Single-residue edits to a minibinder against an Imperialibacter glyoxalase

The target was a glyoxalase from Imperialibacter, possibly a single domain of the full protein. The site consisted mostly of loops, with some helix and strand residues, and mixed nonpolar and charged side chains.

Target sequence: MKHIFSILAASLIFCAGSFAQSAQKLPPLSFDHYALYVKDMNVSAKFYMKALGLKEMDCPIKDGRHRWFYLGNGQELHIIQGDNSKIQMEKNMHICLHTTDIKPYMKHLNEVGIPFESWQGKPGESNVRIDGASQIYIVDPDGYWVEINDANTK

Starting 65-residue minibinder: MHKRLLRERIWIRVDEDGNYTLYIREAKWEDDDGDIILTITIYLFGKLQLYIEINLDTGDVEIKN

Structure prediction before any mutation:
Amino acid sequence: MKHIFSILAASLIFCAGSFAQSAQKLPPLSFDHYALYVKDMNVSAKFYMKALGLKEMDCPIKDGRHRWFYLGNGQELHIIQGDNSKIQMEKNMHICLHTTDIKPYMKHLNEVGIPFESWQGKPGESNVRIDGASQIYIVDPDGYWVEINDANTK
Amino acid sequence: MHKRLLRERIWIRVDEDGNYTLYIREAKWEDDDGDIILTITIYLFGKLQLYIEINLDTGDVEIKN
């Protein structure tokens, strides 16, 4: 609730400032999907289903290079297959996924043998951010980092 | 303890079912005191084999296996 209100307040302040010169109002934005460019979409898809329990959705693009997954709240993860050899991945660049409780994910990841760590890199641990949220990190088959946290669990 | 990631190298091997067969990570960090921390993590077939953390400025070492 507070996180949502903070985003809306920031958006309103920005919109008000933006219209001072043009008399034109921009409609609001919201998050829609995140896309990952991966070497092997079938390996990546199996990873995300196994690690995170994601449900696959029908993909309207039928070119054999796309697999799409639900993330909740109308948001999606798109897996797109191609040559990603020029992409540099590192932990500061990560998708962040919200959940109400990270402990079931930690238990599940241990059971299926998928490494997870704290921000500090402590294997099998979570950490608490300065804002009080608990978080863990995993890395996918291509080297993309994923954060799971319980921020704003209200 | 807050750490800032300076660099990392990671080697991953995953089978066709999405299972990790190899995971090796080397990372350098800077902590709040300005000390440089080196971490090395090794998993084989999803099982932790080694975690070592070395404070390169103090010589302190933490190991988990």

All structures and binding effects described here were computed rather than measured. Each design made one edit to the current lead, the best binder up to that point.

The first design placed leucine instead of Lys28, a second-strand residue without lasting target contact. The change was predicted to be neutral for binding. Leucine also stayed off the target, which probably explained the result, and the starting design remained the current lead.

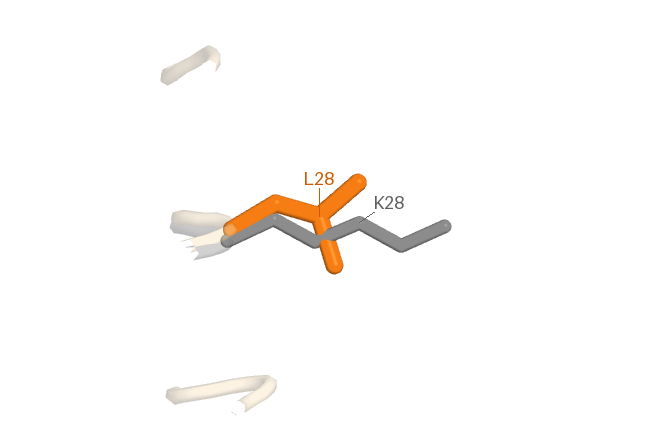
Leucine (orange) in place of Lys28 (gray), with no target residue (otherwise blue) near enough to draw. These views use one predicted model apiece and draw its polar contacts as dashes; the discussion ignores those that don't recur across predictions.

Asparagine was tried in place of second-strand Trp29, which rested against target Trp119 and Gln120. The predicted complex was looser than with the current lead. Asparagine held neither contact, suggesting that this target loop needed the broad surface of the indole ring.

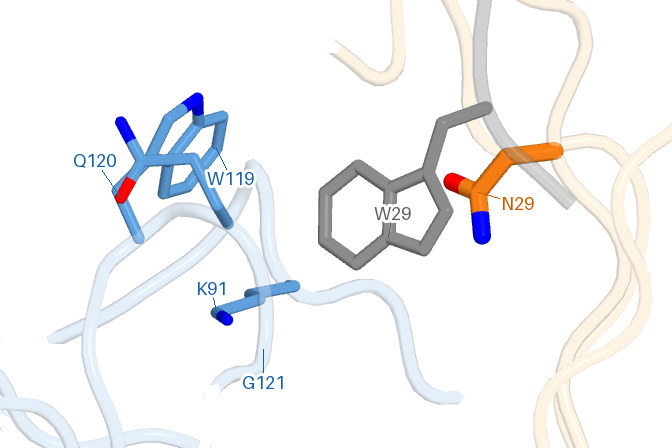
Asparagine in place of Trp29, with target Lys91, Trp119, Gln120 and Gly121.

Isoleucine went in place of fourth-strand Tyr51, which lay against target Lys122 and Pro123. Predicted affinity was reduced. Isoleucine touched only the proline, probably because it was too short to span both residues.

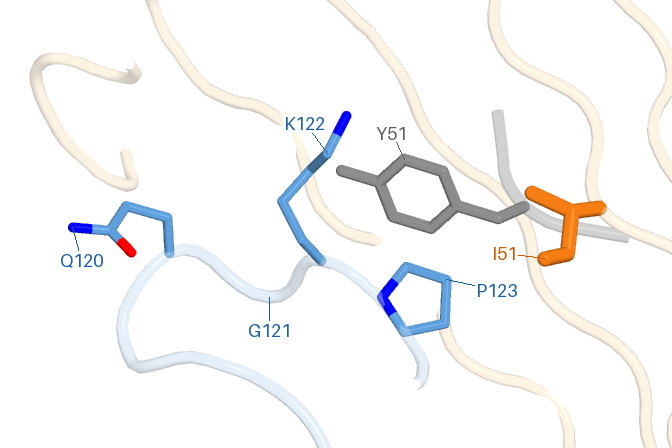
Isoleucine in place of Tyr51, with target Gln120 through Pro123.

The next design had tyrosine in place of Lys3, a loop residue that touched target Gln120 and hydrogen-bonded to its backbone, while its own backbone bonded to target Trp119. The change was predicted to help binding and was carried forward. Tyrosine kept these contacts except the bond to the glutamine. With no contact added, the cause was unclear, though a less polar side chain may have packed more favorably.

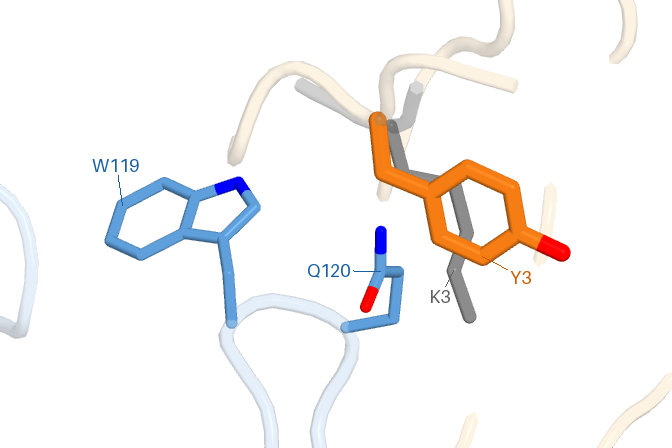
Tyrosine in place of Lys3, with target Trp119 and Gln120.

Isoleucine was put in place of second-strand Thr21, which had no stable target contact. The modelled complex was tighter, and this design became the current lead. Isoleucine made no stable contact either, but its preference for strands may have steadied the binder's sheet.

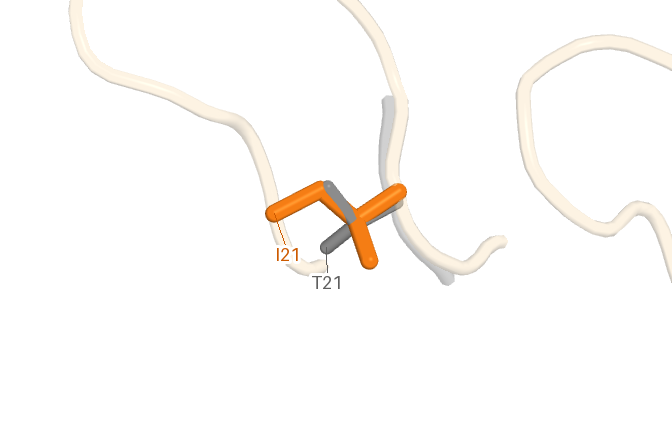
Isoleucine in place of Thr21, with no target residue near enough to draw.

Leucine was tried in place of Tyr3, which touched target Gln120 and bonded through its backbone to target Trp119. Predicted affinity was essentially unchanged, and tyrosine stayed. Leucine preserved both contacts, so an aromatic ring seemed unnecessary here.

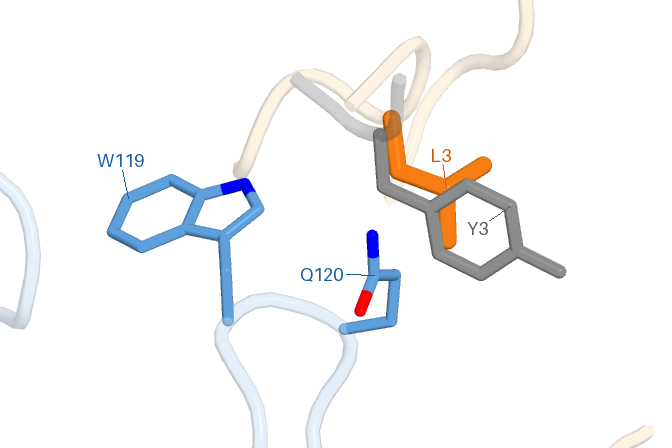
Leucine in place of Tyr3, with target Trp119 and Gln120.

Arginine went in place of fourth-strand Glu53, which formed a salt bridge with target Lys122. The charge reversal was predicted to be neutral for binding and was not kept. Arginine made no lasting contact. The bridge appeared dispensable, perhaps because binder Glu62 also paired with that lysine.

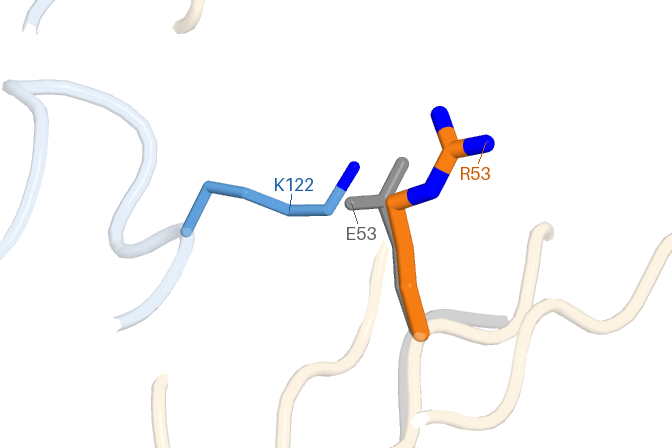
Arginine in place of Glu53, with target Lys122.

Another design had glutamine in place of first-strand Leu5, which leaned on target Lys91. The complex was predicted to be about as tight as before, and leucine stayed. Glutamine kept that contact and added a bond from its backbone to target Asn92, suggesting that either side chain supplied enough packing surface.

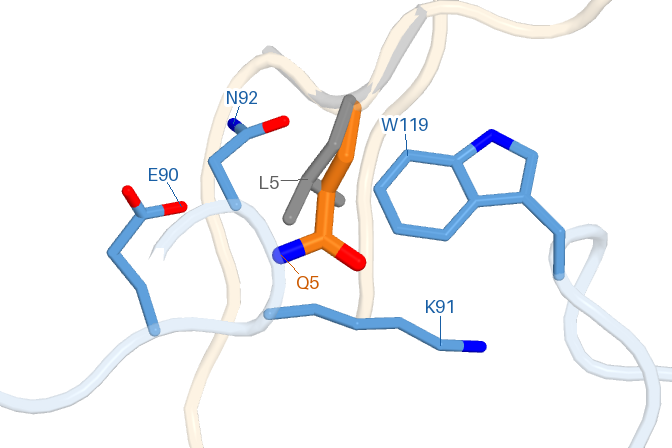
Glutamine in place of Leu5, with target Glu90, Lys91, Asn92 and Trp119.

Glutamine was also tried in place of first-strand Ile12, which sat against target Val139 and Pro141. Predicted affinity was sharply reduced. Glutamine traded that packing for hydrogen bonds to the backbone of target Asp140 and Pro141, and binder Tyr23 lost its bond to target Glu117. The new bonds probably could not repay the cost of burying an amide against a nonpolar patch.

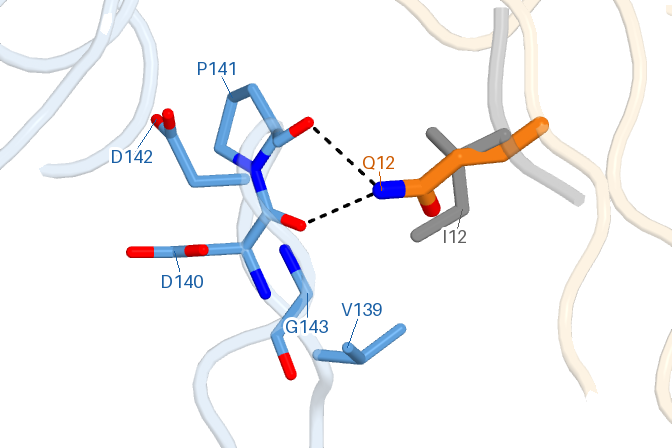
Glutamine in place of Ile12, with target Val139 through Gly143.

Tyrosine went in place of first-strand Glu8, which touched target Glu90 and Trp145 and hydrogen-bonded to that tryptophan and the target's Lys91 backbone. The change was predicted to help binding and joined the current lead. Tyrosine kept these interactions, added packing against target Lys91 and bonded to the backbone of target Met89 and Glu90. Binder Ile10 shifted from target Trp145 to Val139. The ring probably filled the space better while removing a negative charge beside the target's glutamate.

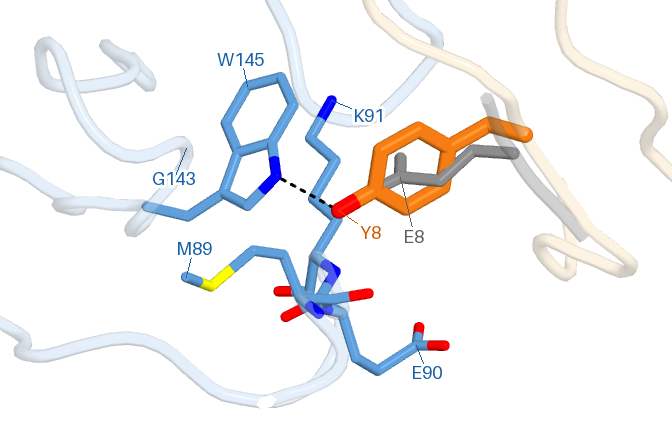
Tyrosine in place of Glu8, with target Met89, Glu90, Lys91 and Trp145.

Alanine was put in place of Gly18, a loop residue that only grazed target Val43, Lys46, Phe47 and Lys50. The predicted complex was about as tight as with the current lead, which kept glycine. Alanine rested against target Lys46 and Phe47, and its backbone bonded to target Lys50. A methyl group apparently fitted without net benefit.

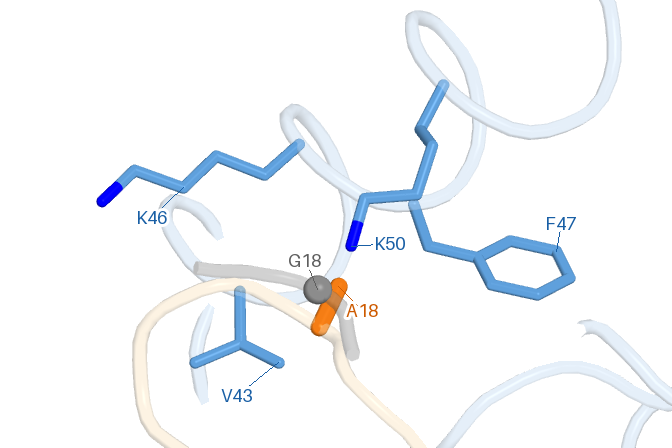
Alanine in place of Gly18, with target Val43, Lys46, Phe47 and Lys50.

Aspartate was tried in place of Glu53, a salt-bridge partner of target Lys122. Predicted affinity was greatly reduced. The bridge survived, but binder Tyr8 lost its bonds to the backbone of target Met89, Glu90 and Lys91. Since arginine had been tolerated without any bridge, local contacts did not explain the result, although the shorter acid may have pulled the binder out of position.

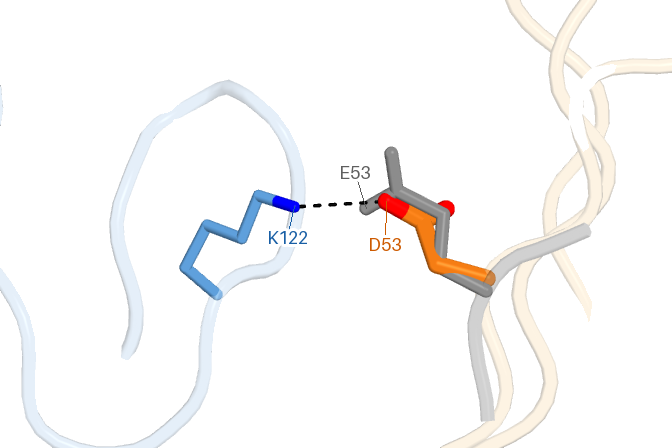
Aspartate in place of Glu53, with target Lys122.

Glutamine went in place of Tyr8, which engaged the target's Met89 to Lys91 loop and Trp145. The change was predicted to hurt binding. Glutamine retained only packing against the tryptophan. Lack of charge alone thus seemed insufficient, pointing to the value of tyrosine's ring and the reach of its hydroxyl.

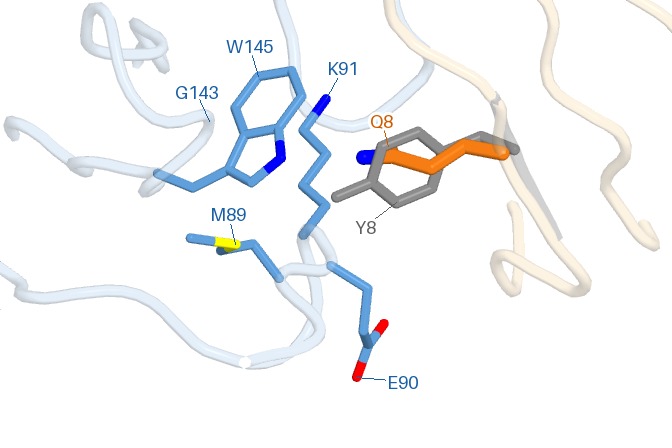
Glutamine in place of Tyr8, with target Met89, Glu90, Lys91 and Trp145.

Phenylalanine was put in place of Gly18, which lightly brushed the target helix from Val43 to Lys50. The modelled complex was much looser. The ring met target Val43, Phe47 and Pro141, and the backbone bonded to target Lys50. However, binder Val14, Asp17 and Tyr20 lost contact with target Pro141, Lys46 and Phe47, respectively. Unlike alanine, the bulky ring probably crowded out its neighbors.

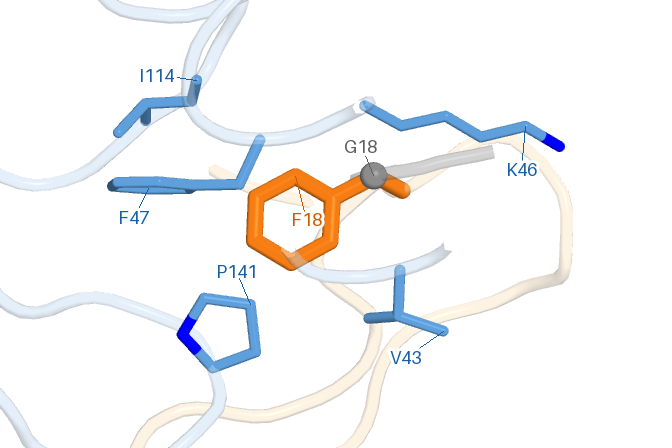
Phenylalanine in place of Gly18, with target Val43, Lys46, Phe47, Ile114 and Pro141.

Serine was tried in place of first-strand Arg7, which had no persistent target contact. Predicted affinity was essentially unchanged, and arginine stayed. Serine likewise made none, consistent with a position outside the interface.

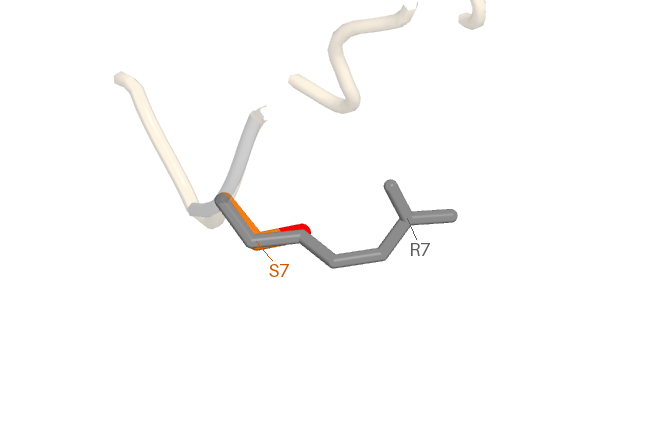
Serine in place of Arg7, with no target residue near enough to draw.

Tyrosine went in place of first-strand Trp11, also without lasting target contact. The change was predicted to hurt binding. Tyrosine stayed off the target too, so direct contacts offered no explanation. Binder Tyr8 and Tyr20 changed packing partners, hinting that the tryptophan helped shape the binding face indirectly.

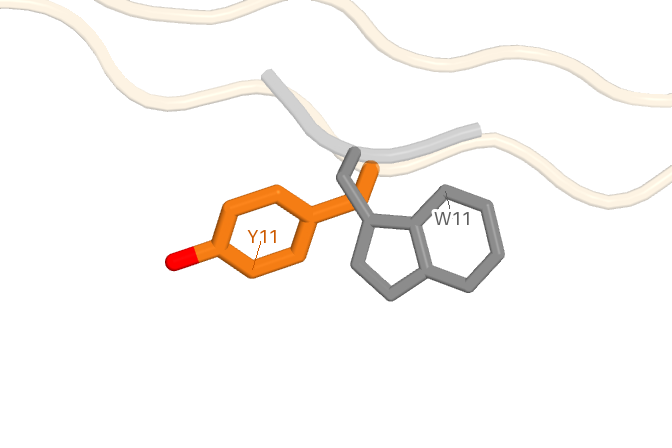
Tyrosine in place of Trp11, with no target residue near enough to draw.

Tyrosine was also tried in place of first-strand Val14, which touched target Val43 and Pro141. The predicted complex was looser than with the current lead. Tyrosine met target Phe47, Asp140 and Pro141 and bonded to the backbone of target Val139, but binder Tyr8, Tyr20 and Arg25 lost interactions. The larger side chain may have disturbed the wider fit.

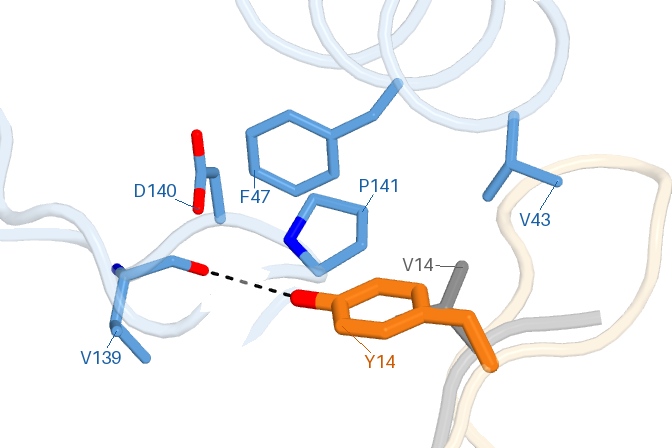
Tyrosine in place of Val14, with target Val43, Phe47 and Val139 through Pro141.

The best design carried tyrosine in place of Lys3, tyrosine in place of Glu8 and isoleucine in place of Thr21. It was predicted to bind far better than the starting design, and its interface was modelled with confidence.

Final sequence: MHYRLLRYRIWIRVDEDGNYILYIREAKWEDDDGDIILTITIYLFGKLQLYIEINLDTGDVEIKN

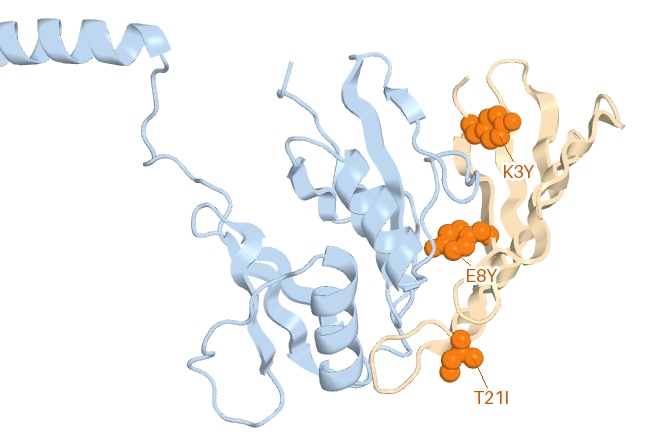
The whole final complex, with the target pale blue, the binder pale orange and the side chains that differ from the start as orange spheres.

Overall, the predictions favored aromatic binder residues against the target's loops: Tyr8 at target Met89 to Lys91 and nearby Trp145, Trp29 at target Trp119 and Gln120, and Tyr51 at target Lys122 and Pro123. Around target Pro141 they favored the compact, nonpolar binder residues Ile12 and Val14. Binder position 3 accepted tyrosine or leucine, and position 18 glycine or alanine, while Trp11 and Ile21 were preferred despite lacking direct contacts. The predictions argued against smaller replacements at binder positions 8, 29 and 51, bulk at 14 and, most strongly, a polar amide at 12, a large ring at 18 and aspartate at 53.